Tuning a minibinder against a DinB-like protein

The target is a DinB-like domain-containing protein from an unclassified Chloroflexota bacterium. The site is mostly helical, with a hydrophobic patch bordered by charged and polar side chains.

Target sequence: MTTRTAFLERLRARGRQTRERALTVVRDLTDEQLAWRPAPTAHSIAYTLWHLARTEDHFQNDVNGKGTVWTTGGFAEKWGYPEKGVGLGWEDERAASLPMPGKQRLLQYVESVFAQADAAADSLDEVKLNEKRYSTFFGYDAILGETLLGSITHGNRHLGEMEYIKGLQGMRGSATT

Starting binder, 78 residues: SIENEILQSALRFVRNSKSSEAIKAYLRTSIAELERLFAEVANSPERGTKAGKIRLKNIDAAIDTLLYILWKVELRDE

A model of the two together, with the target as the first chain:
């Protein structure tokens, strides 16, 4: 096994682990716990998980080119959410105005995206790892390996936020166990 | 620790060498050394202890770091 293949396998494993941990954090939460905000300037676990999934959706689409799950599944209309944007740079009041989709509907989208992100990472090889493409994840041309790495680091950042918010409600997060 | 010494030596070599081929060779050797160390700890009584689990995580992190640097050097050459 080449060192490039070894690196790719580690990136895949890290991405899968982060996505699995994100689902674990929310698995036992109620709609109320998912929607809870610790402060007016903070986001809920549900919002953070939606944002995470939206960006993972851009990653998988950057690799496979067949459209985001968000668009092909019609989720914006189903939830009453904007079709464009991933919540980045939004005012706190705008973020708070989004209707909570309910846990089942949230997970329907999130799990579908995570499956596509896993499949996208699995589809890469040593050649594709170094391939430059326009990235909707970054908004500029990037090496696919950098987009994969970016999705992992971004995912872990938001996983930490979700676990912290869960902890503020008196529950154990995966990082604290 | 042995794993930290291997990691720091590799980082110093990358910083100080002007040869991409020498850097890649050194990184590959260092990665192989860390992989052997991981296997040694994982196959020892230490593996099940709190300290041993932390050590295995640190060796993995060192391998990840050197694999990333090797990939960036390879990209620069291509």
């Amino acid at each position: 096994m080449t060192t490039r293949t070894a690196f790719l396998e580690r990136l895949r494993a890290r991405g899968r682990q982060t996505r699995e941990r994100a689902l674990t954090v929310v698995r036992d939460l109620t709609d109320e716990q998912l929607a809870w905000r610790p402060a007016p300037t903070a986001h809920s676990i549900a919002y953070t998980l939606w944002h995470l999934a939206r960006t993972e959706d851009h990653f998988q689409n950057d690799v496979n080119g067949k459209g985001t799950v968000w668009t092909t599944g019609g989720f914006a209309e189903k939830w009453g959410y904007p079709e464009k944007g991933v919540g980045l740079g939004w005012e706190d009041e705008r973020a708070a105005s989004l209707p909570m989709p309910g846990k089942q509907r949230l997970l329907q989208y999130v799990e579908s995206v995570f499956a596509q992100a896993d499949a996208a990472a699995d589809s890469l090889d040593e050649v594709k790892l170094n391939e430059k493409r326009y990235s909707t994840f970054f908004g500029y041309d990037a090496i696919l390996g950098e987009t994969l790495l970016g999705s992992i680091t971004h995912g872990n950042r938001h996983l930490g936020e979700m676990e912290y918010i869960k902890g503020l409600q008196g529950m154990r997060g995966s990082a604290t166990t | 620790s042995i794993e930290n010494e291997i990691l720091q030596s590799a980082l110093r070599f990358v910083r100080n060498s002007k040869s991409s081929e020498a850097i890649k060779a050194y990184l590959r050797t260092s990665i192989a050394e860390l992989e052997r160390l991981f296997a040694e700890v994982a196959n020892s009584p230490e593996r099940g202890t709190k300290a041993g689990k932390i050590r295995l995580k640190n060796i993995d992190a060192a391998i990840d770091t050197l694999l990333y640097i090797l990939w960036k050097v390879e990209l620069r050459d291509e």

On the target, F7, L129, I143 and L149 form the patch, with R4, R10, R14, N130 and E146 around it. The binder meets it mainly through helix 3. All structures and outcomes here are computed, so each verdict comes from a prediction and not an experiment. Replaced residues always belong to the binder, and the running best begins as the starting design.

1. D64->E + L67->W + W71->L. In helix 3, D64 forms salt bridges with target R10 and R14, and L67 lies against target T3, A6 and F7. W71 covers target F7, L129, I143, G145 and E146 and hydrogen-bonds to N130. The variant is far less likely to bind, by the model, and has no reliable pose. Leucine probably cannot fill the indole's space, while tryptophan may crowd position 67.

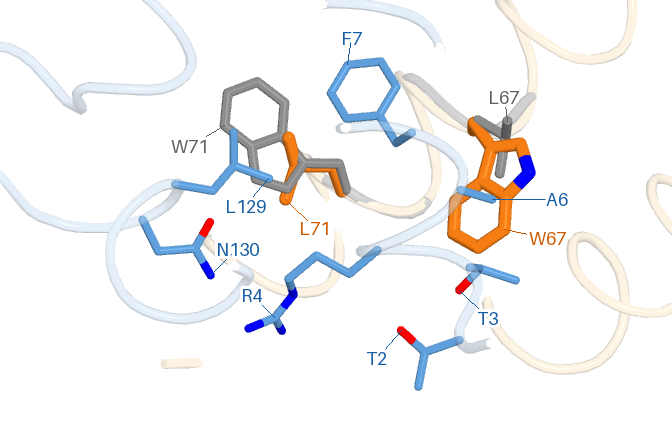
W71->L and L67->W overlaid on the earlier pose near target T3, A6, F7 and N130, with old side chains gray, new ones orange and target residues blue. Each close-up shows one of several predicted models, with close polar atoms joined by dashes; the text follows the consensus of the predictions, so the two can differ.

2. R28->D + K72->A + E78->D. R28 in helix 2 grazes target T3, K72 pairs with target E146, and the terminal E78 reaches target R4 and N130. The set is predicted to be very harmful, leaving the binder's placement uncertain. Alanine cannot make a salt bridge, and aspartate has less reach than glutamate.

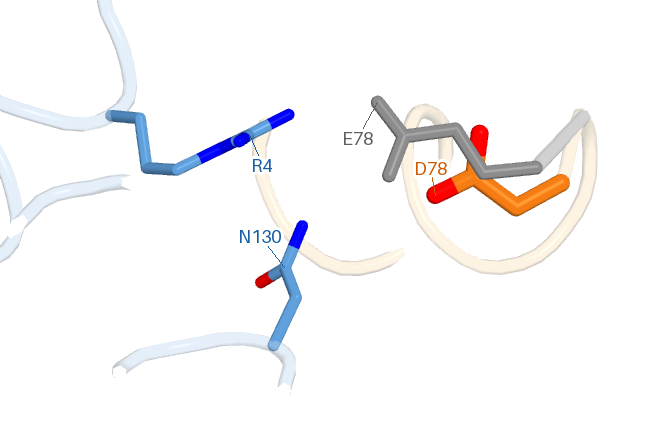
E78->D with target R4 and N130.

3. I31->L + E78->T. I31 in helix 2 has no stable target contact, while E78 makes a salt bridge to target R4 and a hydrogen bond to N130. This design is more likely to bind, by the model, and becomes the running best. Neither new residue holds a steady contact, so their contacts do not explain the gain, but the terminal salt bridge appears dispensable.

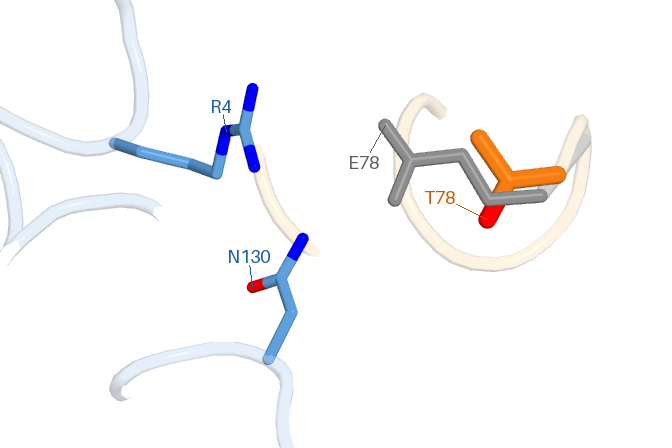
E78->T with target R4 and N130.

4. L67->K + K72->N. L67 now rests on target A6 and F7, and K72 pairs with target E146. The prediction is that these are very harmful, and no convincing complex emerges. Lysine likely brings an unwelcome charge to a nonpolar surface, and asparagine gives up the charge pairing.

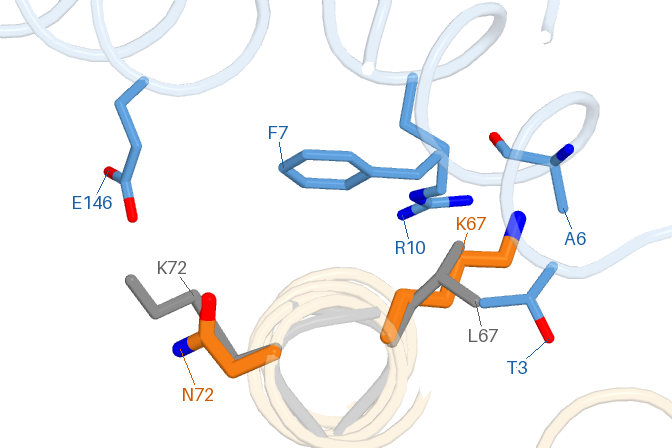
L67->K and K72->N overlaid on the earlier pose near target A6, F7 and E146.

5. W71->F + L75->V. W71 spans the target's hydrophobic patch and hydrogen-bonds to its N130, while L75 touches target N130 and I143. By the model, binding becomes much less likely, with no settled pose. Phenylalanine stays aromatic but lacks the indole's size and NH donor, and valine shortens the neighboring side chain too.

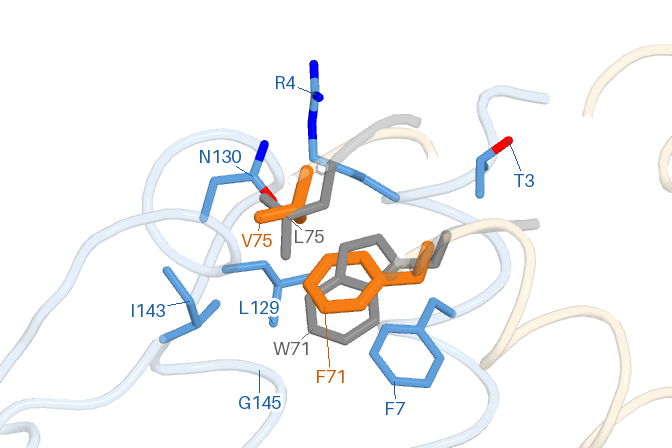
W71->F and L75->V with target F7, L129, N130 and I143.

6. K57->H + D64->E + E74->Y. K57 in helix 3 has no regular partner, D64 bridges target R10 and R14, and E74 now touches and hydrogen-bonds to target T3. The combination is predicted to be very harmful, and the model cannot place it with confidence. D64->E also appears in trial 1, hinting that length matters as well as charge, though tyrosine's bulk could equally be responsible.

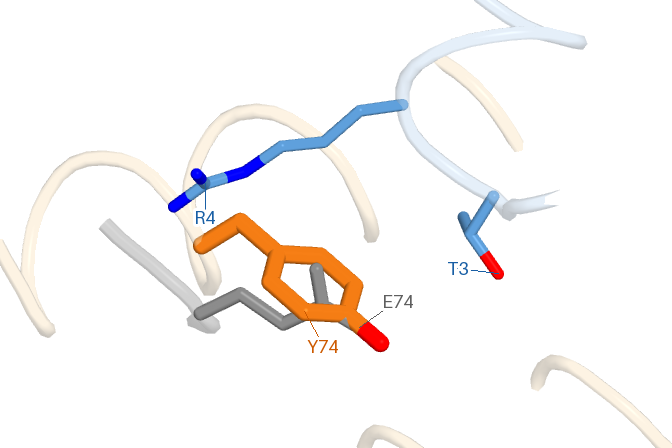
E74->Y with target T3 and R4.

7. D64->G + L67->Y + Y68->R. D64 holds target R10 and R14, and L67 meets target A6 and F7. Y68 lies against target F7, E146 and L149, with a hydrogen bond to E146. The variant is much less likely to bind, by the model, and lacks a dependable pose. Glycine removes the acid and tends to loosen helices, and arginine probably suits the patch poorly.

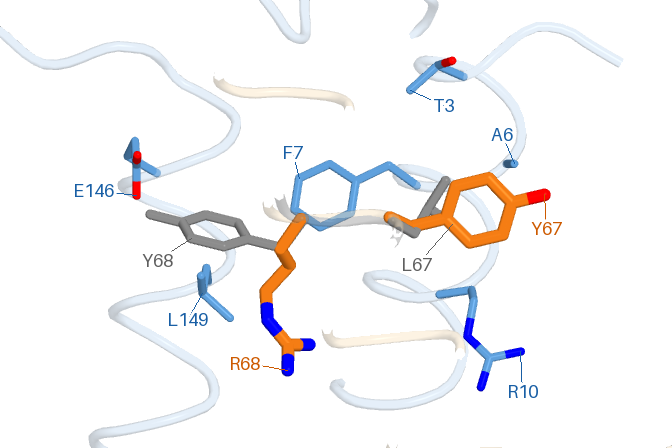
L67->Y and Y68->R overlaid on the earlier pose near target A6, F7, E146 and L149.

8. K57->W + A61->K + Y68->F. K57 and A61 in helix 3 make no lasting target contact, while Y68 hydrogen-bonds to target E146. Together the replacements are predicted to be harmful. F68 keeps target F7 and L149 but loses E146, K61 sits close to target R14, and W57 finds no steady partner. The missing hydroxyl and repulsion between positive charges are both plausible costs.

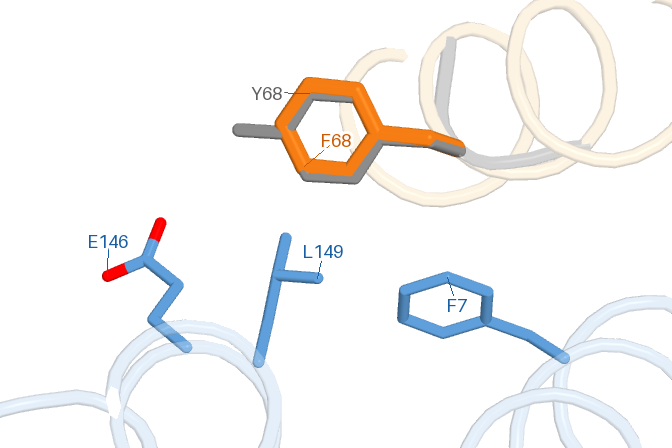
Y68->F with target F7, E146 and L149.

9. Y68->W + L75->Q. Y68 contacts target F7, E146 and L149, and L75 contacts target N130 and I143. The model makes this pair far less likely to bind and offers no trustworthy pose. The larger ring may not fit where tyrosine does, and glutamine is a more polar neighbor for the target's isoleucine.

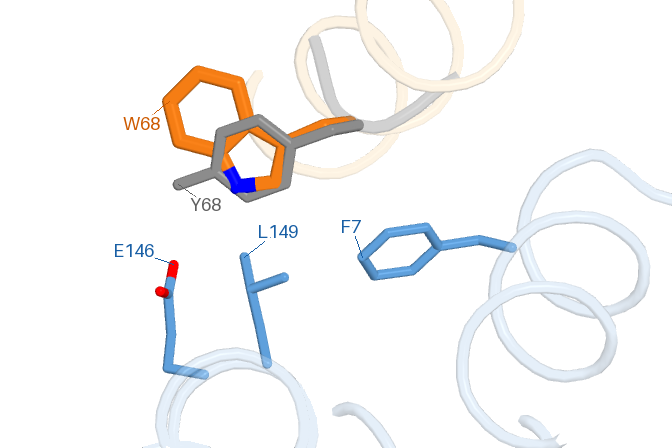
Y68->W with target F7, E146 and L149.

10. Y68->F + L70->Y + L75->A. Y68 hydrogen-bonds to target E146, L70 leans on target T3, and L75 covers target N130 and I143. A very harmful effect is predicted. F68 again loses E146, Y70 still meets T3, and A75 only brushes its partners. Elsewhere, binder D60 loses its backbone hydrogen bond to target R10, and binder E74 swaps target T3 for a salt bridge with R4. Thinner packing and a shifted helix may explain the drop.

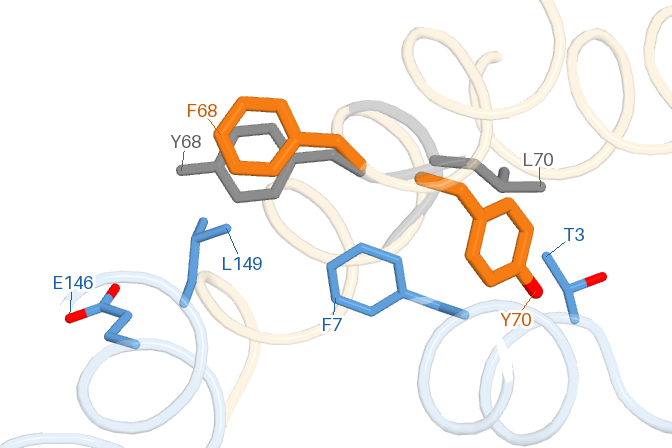
Y68->F and L70->Y with target T3, F7, E146 and L149.

11. K57->R + D60->Y + E74->P. K57 has no steady contact, and E74 engages target T3. D60 in helix 3 forms salt bridges with target R10 and R14, plus a backbone hydrogen bond to R10. Binding is far less likely, by the model, and the pose is unresolved. Tyrosine removes a charge facing the arginines, and proline probably disrupts the helix.

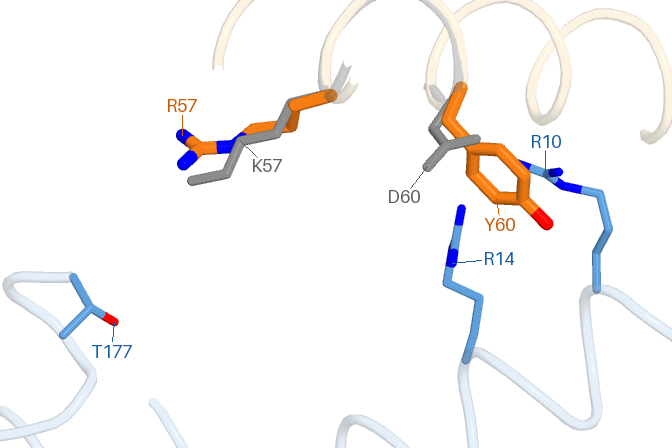
D60->Y and K57->R overlaid on the earlier pose near target R10 and R14.

12. D60->E + L67->A + L75->I. D60 pairs with target R10 and R14, L67 sits on target A6 and F7, and L75 meets target N130 and I143. These are predicted to be very harmful, with no credible placement. Charge and hydrophobic character survive, which suggests that side-chain size and shape matter.

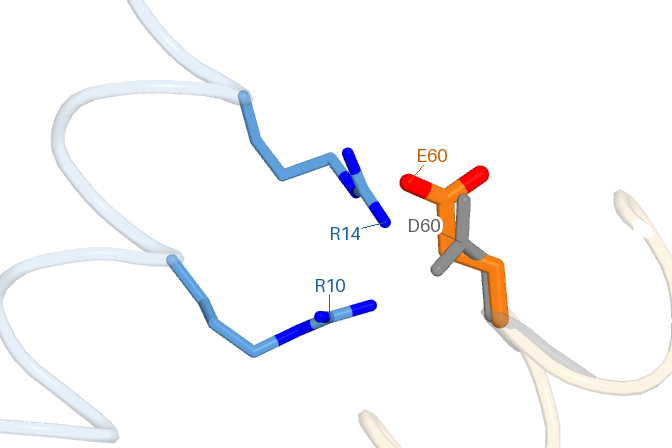
D60->E overlaid on the earlier pose near target R10 and R14.

13. L7->F + A61->Q + T78->E. Binder L7 in helix 1, A61 and T78 all lack steady target contacts. The set is predicted to be helpful and becomes the running best. E78 regains its links to target R4 and N130, while binder F7 and Q61 have no regular partners. The restored salt bridge may contribute, but trial 3 improves while removing it, so the other replacements could matter as much.

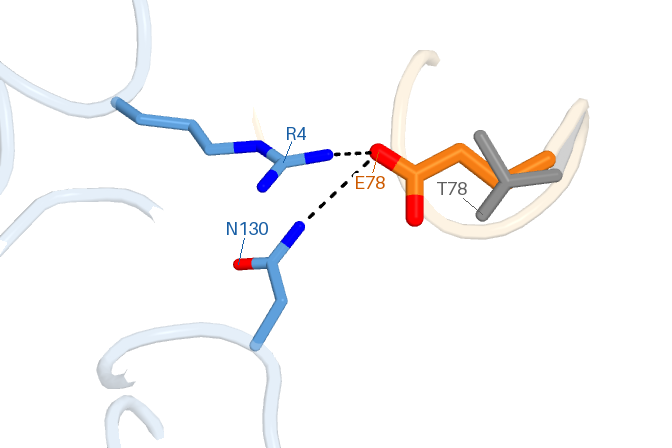
T78->E with target R4 and N130.

14. D60->N + E74->D + E78->Q. D60 pairs with target R10 and R14, E74 hydrogen-bonds to target T3, and E78 engages target R4 and N130. The result is much less likely to bind, by the model. N60 keeps a hydrogen bond to R10 but no salt bridge, and D74 and Q78 merely graze their partners. Losing two negative charges beside target arginines is a likely cause, along with the shorter reach at 74.

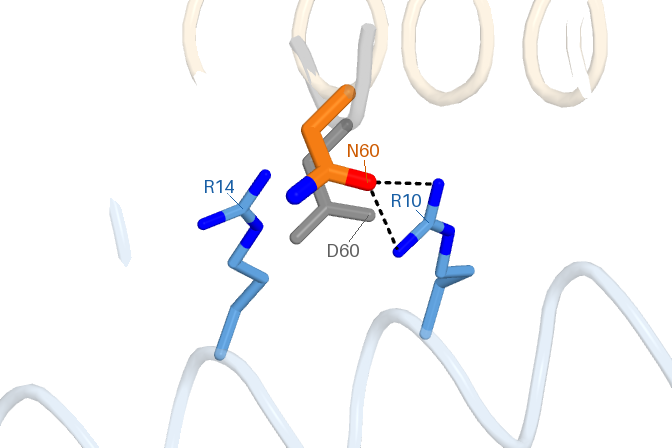
D60->N with target R10 and R14.

15. I63->T + E74->Q + E78->F. I63 in helix 3 lies along target R10, E74 meets target T3, and E78 meets target R4 and N130. This trio is predicted to be very harmful and yields no firm pose. Threonine offers less nonpolar surface to the arginine's stalk, and two acids disappear near R4, either of which may count.

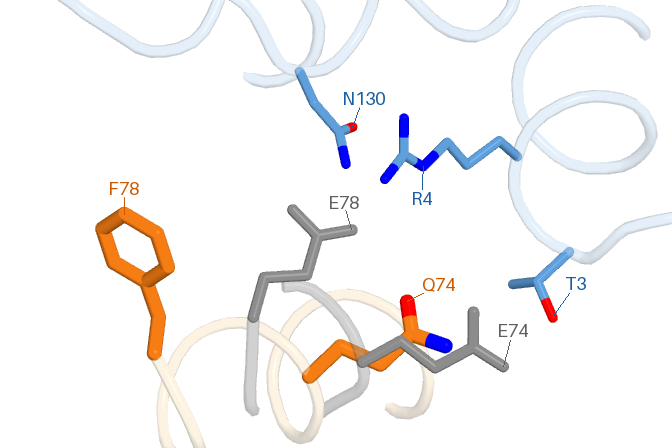
E78->F and E74->Q overlaid on the earlier pose near target T3, R4 and N130.

16. E35->R + L70->I. E35 in helix 2 has no persistent target contact, and L70 rests on target T3. By the model, the variant is far less likely to bind, and its position is uncertain. The contacts say little about why, though isoleucine's branching or the charge reversal could disturb the binder's helices.

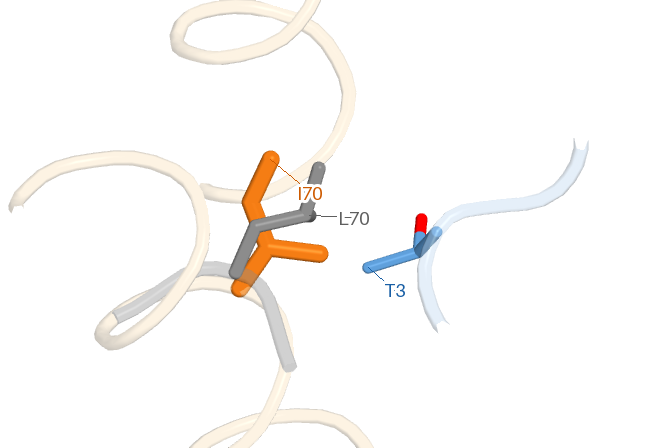
L70->I overlaid on the earlier pose near target T3.

The overall best is the design from trial 13, carrying L7->F + I31->L + A61->Q relative to the start. It has a confidently predicted interface and is far more likely to bind than the start, by the model. None of the three new residues steadily touches the target, so they may act through the binder's fold.

Final binder: SIENEIFQSALRFVRNSKSSEAIKAYLRTSLAELERLFAEVANSPERGTKAGKIRLKNIDQAIDTLLYILWKVELRDE

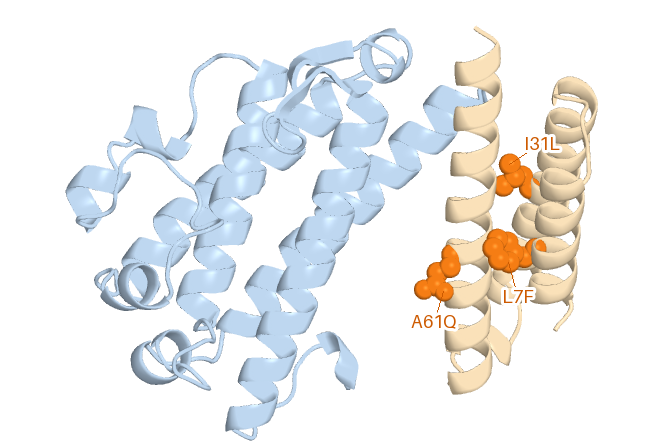
The final complex, with the target pale blue, the binder pale orange and side chains that differ from the start as orange spheres.

What does this target want? No trial isolates one replacement, so the evidence for each position is shared. The predictions favor short acids at binder positions 60 and 64, facing target R10 and R14, with I63 alongside. Over the hydrophobic patch they favor leucines at 67 and 75, tyrosine at 68 with its hydroxyl on target E146, and tryptophan at 71 bonded to target N130. At the rim they favor binder L70 and E74 against target T3, and K72 opposite target E146. Glutamate at 78 suits target R4 but appears optional.

The predictions disfavor positive charge near target R14, removing the acids that face R10 and R14, and shrinking, enlarging or charging the residues on the patch. Even conservative replacements on the contact face of helix 3 appear only in variants predicted to fare worse.